The target was a bacterial DinB-like domain-containing protein, possibly a single domain of a larger chain. Its binding site combined a helical surface with neighboring strand and loop segments, and the binder was a nanobody of 118 residues.

Target sequence: MSDIALFRVLLLHIGAIRQTVSRFSCYFGEMEPWLSGTLTGVHPVPRAVLHCFEQARADLDSWTAGLTPEQLWARPLGLGPAGFHIRHAARSIDRLFTYVQGGLLDEAQMHLLGTEMEAGASREELLDEFGRVTGRVSEQLRALDPAKLEEARGVGRKQLPSTVAGLLIHIAEHTQRHVGEAIVTVRVLKAL

Starting nanobody: EVQLQESGGGLVQAGGSLRLSCAASGSTSDILMMGWYRQAPGKQREVVAVIFESGSTKYVDSVKGRFTISRDNAKNTVYLQMNSLKPEDTAVYYCNVIVDDPLPYQEWGKGTLVTVSS

In silico complex, binder last:
Amino acid sequence: MSDIALFRVLLLHIGAIRQTVSRFSCYFGEMEPWLSGTLTGVHPVPRAVLHCFEQARADLDSWTAGLTPEQLWARPLGLGPAGFHIRHAARSIDRLFTYVQGGLLDEAQMHLLGTEMEAGASREELLDEFGRVTGRVSEQLRALDPAKLEEARGVGRKQLPSTVAGLLIHIAEHTQRHVGEAIVTVRVLKAL
Amino acid sequence: EVQLQESGGGLVQAGGSLRLSCAASGSTSDILMMGWYRQAPGKQREVVAVIFESGSTKYVDSVKGRFTISRDNAKNTVYLQMNSLKPEDTAVYYCNVIVDDPLPYQEWGKGTLVTVSS
């Protein structure tokens, strides 16, 4: 075997290994933004949320690439559609951030909640909505006064007790939960 | 928990009228919004009309001027008055509410069939 042929075989094997590791790293978050050394001027709590949004977007970009609206709104094995989880994550960030700000939901937010299961939106439409919501909330998080993090917040009409920091952590938790459900649904869909 | 019971569906000639009703029972003090959705055969479920606690309403464009949503606050009942019905209004109509407990979520009725014959 010539040195050129051996070199080409090694490059193909290295390329395949990188692709496999990259998929597992993205799936399990091993190449996560929280290790990037960025946003050091932001308090650690809102910083973690900002890094969560970066990871969420990267994972959605990767795992939804090339999916049609039909695929995004399919219910493989009876699972909720990947498109629903992406939309629900975006709209939940908006609603939860209203509680961070000490507000209650408005009529537009209630209408958007009521339409979360309406199928047919494209990958581009879903990711654009996710990006607009996370972008707007990210601007607010970068400007957040750290002294507010311990302030009490009432959640919903019942005003269940929480804090600004508690709500921020829940935004990150909830976002990653639904991003994970979207990814699993896509993987199930592709395996069928 | 909130339970929803729809009624008032049926067969009607084009140009005719129907009134749908949906009674909510259970934890009804937590209802933020009530509404009607519809699903035509082979199509996706779509919003028709919603009414908020404030009394504000929203309609899909295709029904504006023909359909009127209203509510009876004392009975937690939402109505959809459907006038000038067209064959394209044929669908299963679903009652929907947004419930705040402790975070907002949706509850759905079982649906009532409306058939508009030409």

Residues are numbered sequentially along each chain, not by an antibody scheme. All structures here were modeled, so every effect on binding is a prediction rather than a measurement.

The helical part of the site included target E107, M110, H111, L113, G114 and T115, while the basic pair R157 and K158 lay in a loop flanked by V155 and L160. Each variant was built on the best design so far, the template, and compared with it.

The first change was I31V in CDR1, where the isoleucine made a backbone hydrogen bond to target R157. Predicted affinity was essentially unchanged, and the template stayed. The valine only grazed R157, which suggested that neither the hydrogen bond nor the extra methyl group counted for much.

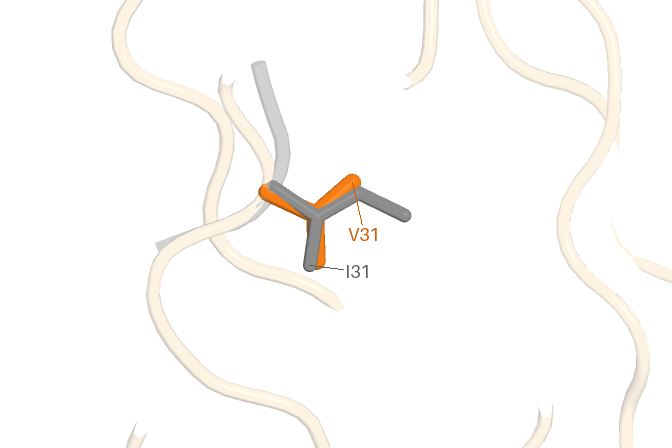
The I31V change, with no target residue near enough to draw; close-ups show the old side chain in gray, the new in orange and target residues in blue. Here and below, any dashes link polar atoms that lie close in one sampled model; the text goes by what most predictions agree on, which may be fewer bonds.

In CDR2, F52H replaced a phenylalanine that lay against target E107 and M110. The predicted effect was strongly negative, and the variant had no reliable pose. Histidine is aromatic too, but smaller and more polar, so it probably made a poor cover for the methionine and the aliphatic stem of the glutamate.

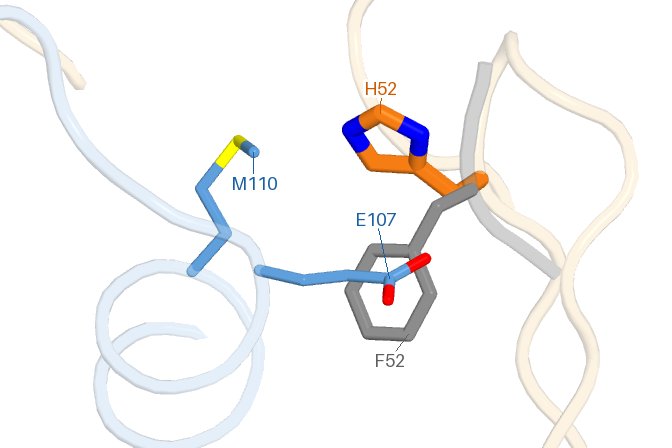
F52H beside target E107 and M110.

L32I+F52R altered the same phenylalanine along with a CDR1 leucine that rested on target M110 and R157. The pair came out far behind in the prediction, and no binding mode could be assigned with confidence. Arginine might in principle have paired with E107, but the result was consistent with a need for a nonpolar ring at 52. The contribution of L32I could not be separated out.

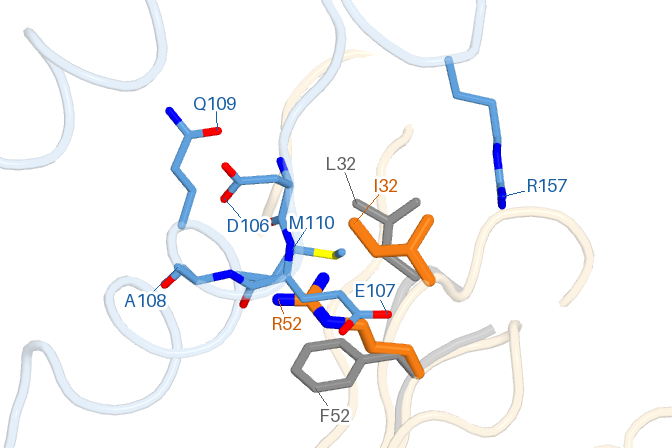
L32I+F52R laid onto the template's pose, with target residues D106 through M110 and R157.

I98Q changed a CDR3 isoleucine in contact with target L113. The calculation heavily disfavored it and left the pose uncertain. An amide pressed against leucine would give up water without gaining a hydrogen-bond partner, a likely reason for the loss.

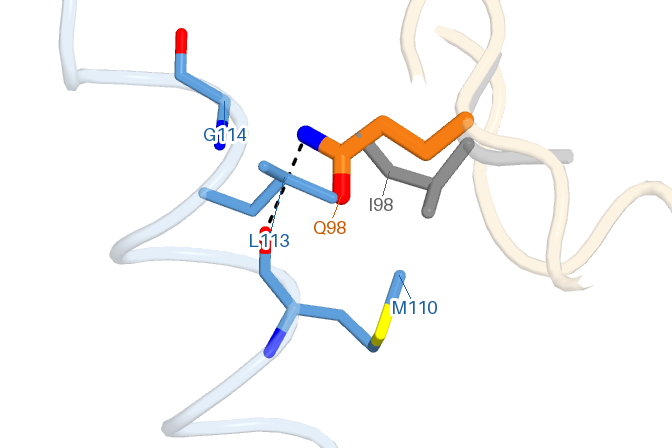
I98Q near target M110, L113 and G114.

M33R+D101E involved a CDR1 methionine that sat on target M110 and a CDR3 aspartate that formed a salt bridge with target K158. Predicted affinity fell sharply, with no dependable model of the complex. Putting a charge against M110 seemed the more drastic step, since glutamate kept the negative charge at 101, but neither change was tested alone.

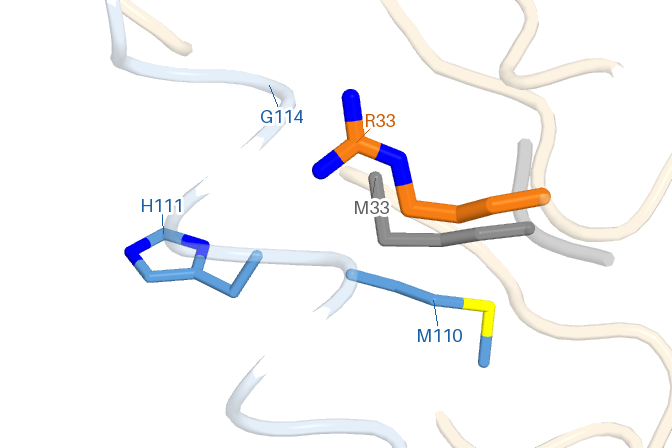
M33R with target M110, H111 and G114.

Q106A shortened a CDR3 glutamine that hydrogen-bonded to the backbone of target L113 and leaned on L113 and G114. This variant came out ahead in the prediction and became the template. The alanine made only slight contact with L113, while framework Y37 gained packing against target T115. In CDR1, S29 lost its backbone hydrogen bond to target R157, and D30 its salt bridge with target K158. Removing a long side chain may have let the nanobody settle differently on the helix, in a way that outweighed the lost polar contacts.

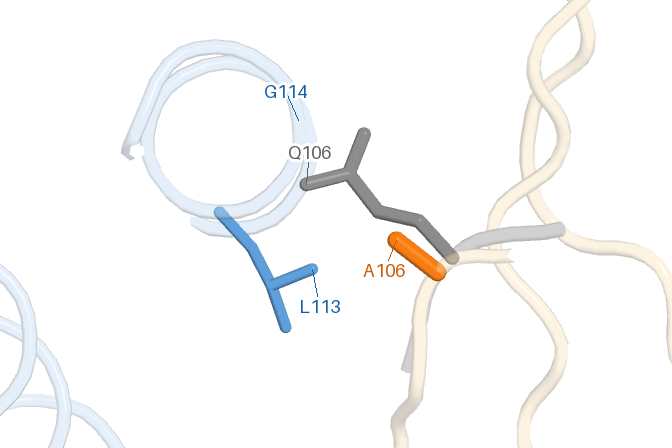
Q106A opposite target L113 and G114.

With A106 in place, S54Y exchanged a CDR2 serine that hydrogen-bonded to target E107. It was predicted to be harmful and was dropped. The tyrosine found no lasting contact, and the nanobody's Y37 lost its packing on target G114. A small hydroxyl side chain apparently reached the glutamate in a way the long ring could not.

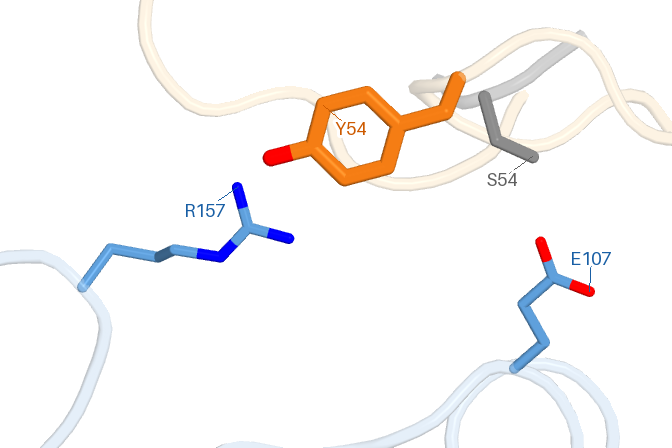
S54Y with target E107 and R157.

I98V removed a methyl group from the CDR3 isoleucine, which in this template touched target L113 and G114. Predicted affinity rose, and the change joined Q106A in the template. The valine still met L113, although neither it nor the nanobody's Y37 now packed on G114. The contacts alone did not explain the gain; perhaps a shorter side chain, still nonpolar and branched at the beta carbon, fitted more easily against the helix.

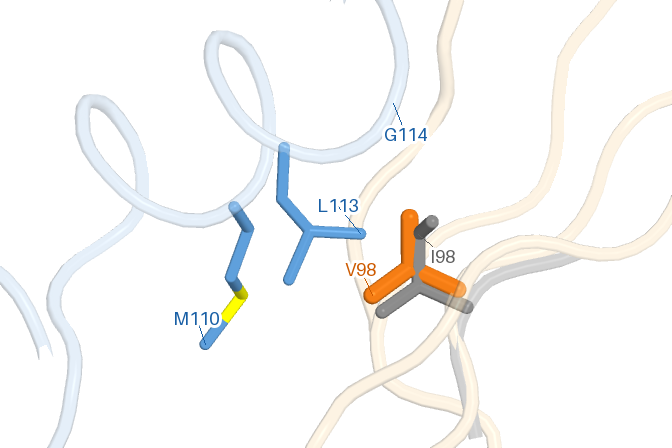
I98V facing target M110, L113 and G114.

T28I concerned a CDR1 threonine with no persistent target contact. The predicted effect was neutral, and the threonine was retained. Isoleucine did not engage the target either, so its added hydrophobic surface presumably had nothing to bury against.

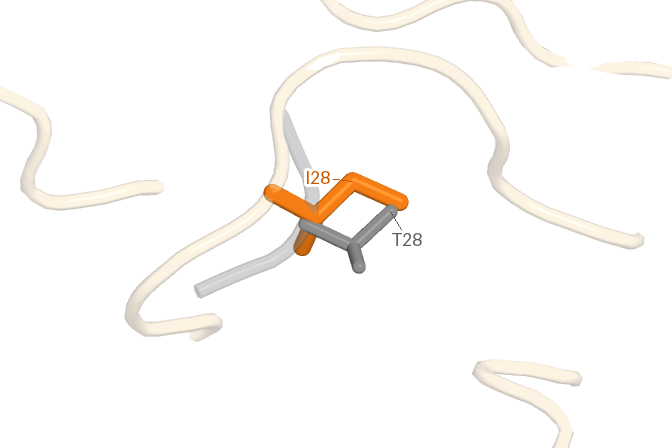
T28I, with no target residue within drawing range.

E53R+P102F replaced a CDR2 glutamate salt-bridged to target R157 and a CDR3 proline that just brushed target L160. The calculation disfavored the combination. F102 did pack on L160, and framework Q44 picked up target G120, but R53 now placed a positive charge close to R157. Turning an attraction into a repulsion was the most plausible cost, though losing the proline's rigidity may also have mattered.

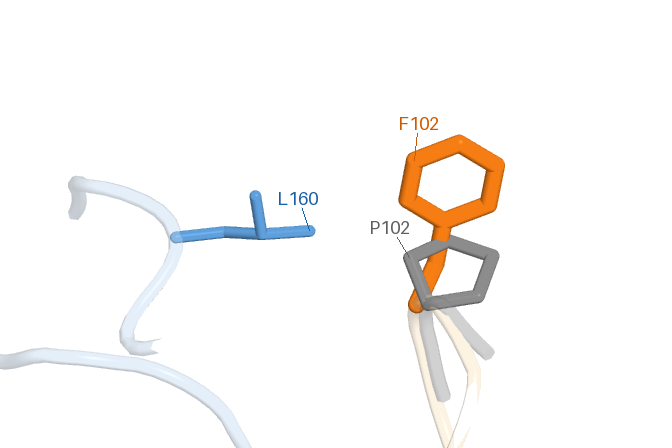
The P102F change beside target L160.

L103M+Y105D changed two CDR3 residues in marginal contact, the leucine with target V155 and the tyrosine with target L113. The predicted effect was negative, so the template stood. M103 reached target L96, while D105 remained at the fringe of L113. A carboxylate may have been unwelcome near that leucine, or the loop may have lost internal support, but the cost could not be assigned to either change.

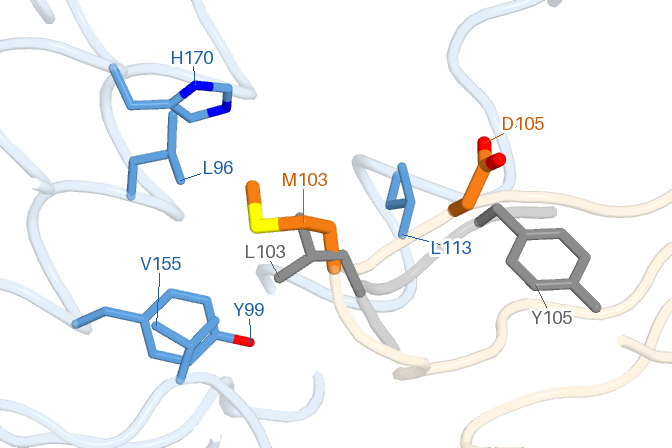
L103M+Y105D among target L96, Y99, L113, V155 and H170.

E53D shortened the CDR2 glutamate that paired with target R157. It was predicted to be harmless, though no improvement, and the template kept E53. Aspartate preserved the salt bridge, suggesting that the flexible arginine could meet an acid of either length.

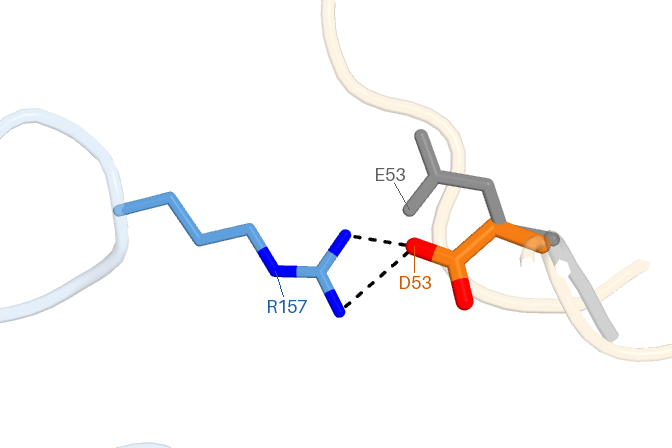
E53D and target R157.

V98L enlarged the CDR3 valine that rested on target L113. Here the prediction put the variant far behind. Leucine reached target M110 as well as L113, and the surrounding contacts shifted: the nanobody's M33 met target G114, its Y37 hydrogen-bonded to the backbone of target T115, and its V47 moved from target H111 to T115. The differently branched side chain probably pushed the nanobody into a poorer fit, despite the added contacts. Taken with glutamine, isoleucine and valine, this pointed to a position that cared about shape as well as hydrophobicity.

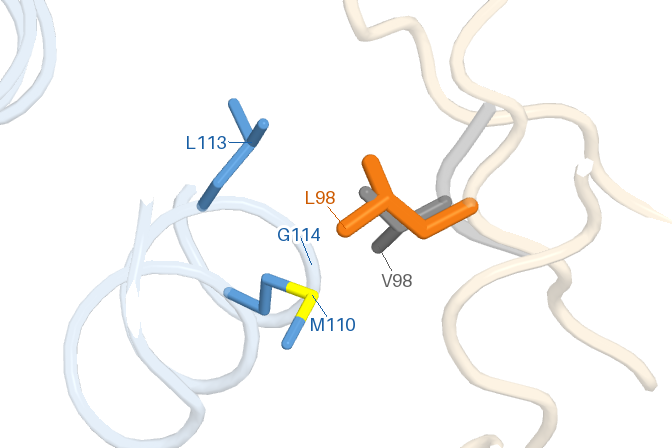
V98L against target M110, L113 and G114.

D30S+E53D combined the shorter acid at 53, where glutamate bridged to target R157, with replacement of a CDR1 aspartate that by then only skimmed target R157 and K158. The pair was favored by the calculation and became the template. D53 kept the salt bridge, and S30 stayed as peripheral as its predecessor. Since E53D alone had been neutral, the gain probably came from D30S or from the combination. The contacts offered no clear explanation, although removing a poorly paired charge at the rim could have helped.

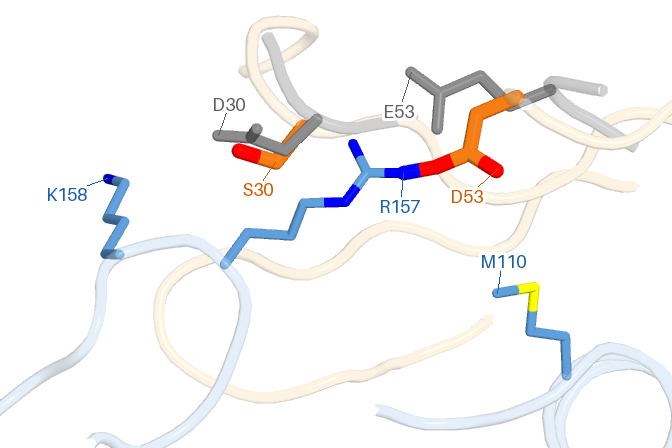
D30S+E53D with target M110, R157 and K158.

K58Q replaced a CDR2 lysine in glancing contact with target E107. Predicted affinity stayed about level, and the change was not carried forward. The glutamine hydrogen-bonded to target E107 and H111, and the nanobody's V50 and F52 gained packing on H111. These gains may simply have offset the loss of a positive charge near the glutamate.

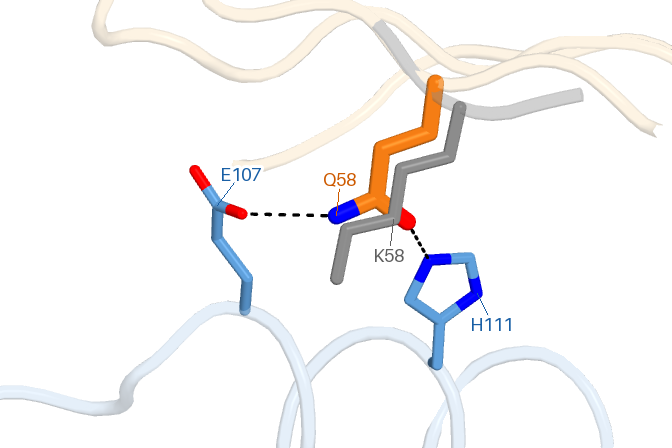
K58Q next to target E107 and H111.

The best design overall was therefore D30S+E53D+I98V+Q106A. It came out far ahead of the starting nanobody in the prediction, and its interface was modeled with confidence.

Final nanobody: EVQLQESGGGLVQAGGSLRLSCAASGSTSSILMMGWYRQAPGKQREVVAVIFDSGSTKYVDSVKGRFTISRDNAKNTVYLQMNSLKPEDTAVYYCNVVVDDPLPYAEWGKGTLVTVSS

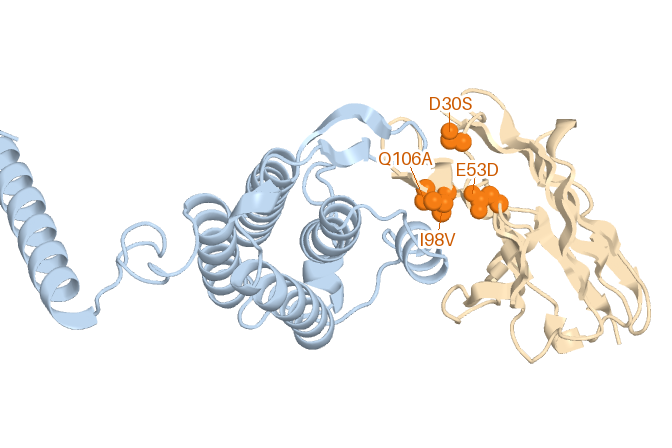
The whole final complex, with the target in pale blue, the nanobody in pale orange and side chains that differ from the start as orange spheres.

Overall, the predictions favored a close, largely nonpolar fit over the target's helix. In the final model, the nanobody's L32, M33 and F52 covered target M110, V98 and P104 met target L113, and A106 lay on target G114. Phenylalanine was preferred at 52, a compact beta-branched hydrophobe at 98, and a small side chain at 106. The framework took part too, with Y37 and V47 contacting target H111 and R45 forming a salt bridge with target E118.

At the basic loop, the favored design offered acids: D53 paired with target R157, D100 hydrogen-bonded to that residue's backbone, and D101 paired with target K158. Either acid served at 53, whereas the peripheral position 30 did without one. Small hydroxyl side chains suited target E107, which was reached by the nanobody's S54 at the start and by S56 at the end.

The calculations argued against histidine at 52, glutamine or leucine at 98, and a bulky ring at 54. Less certainly, because the evidence came from paired changes, they also argued against arginine over target M110 or facing target R157. Extra contacts were no guide in themselves, and the predictions tended to favor smaller side chains that left the nonpolar packing and the main salt bridges in place.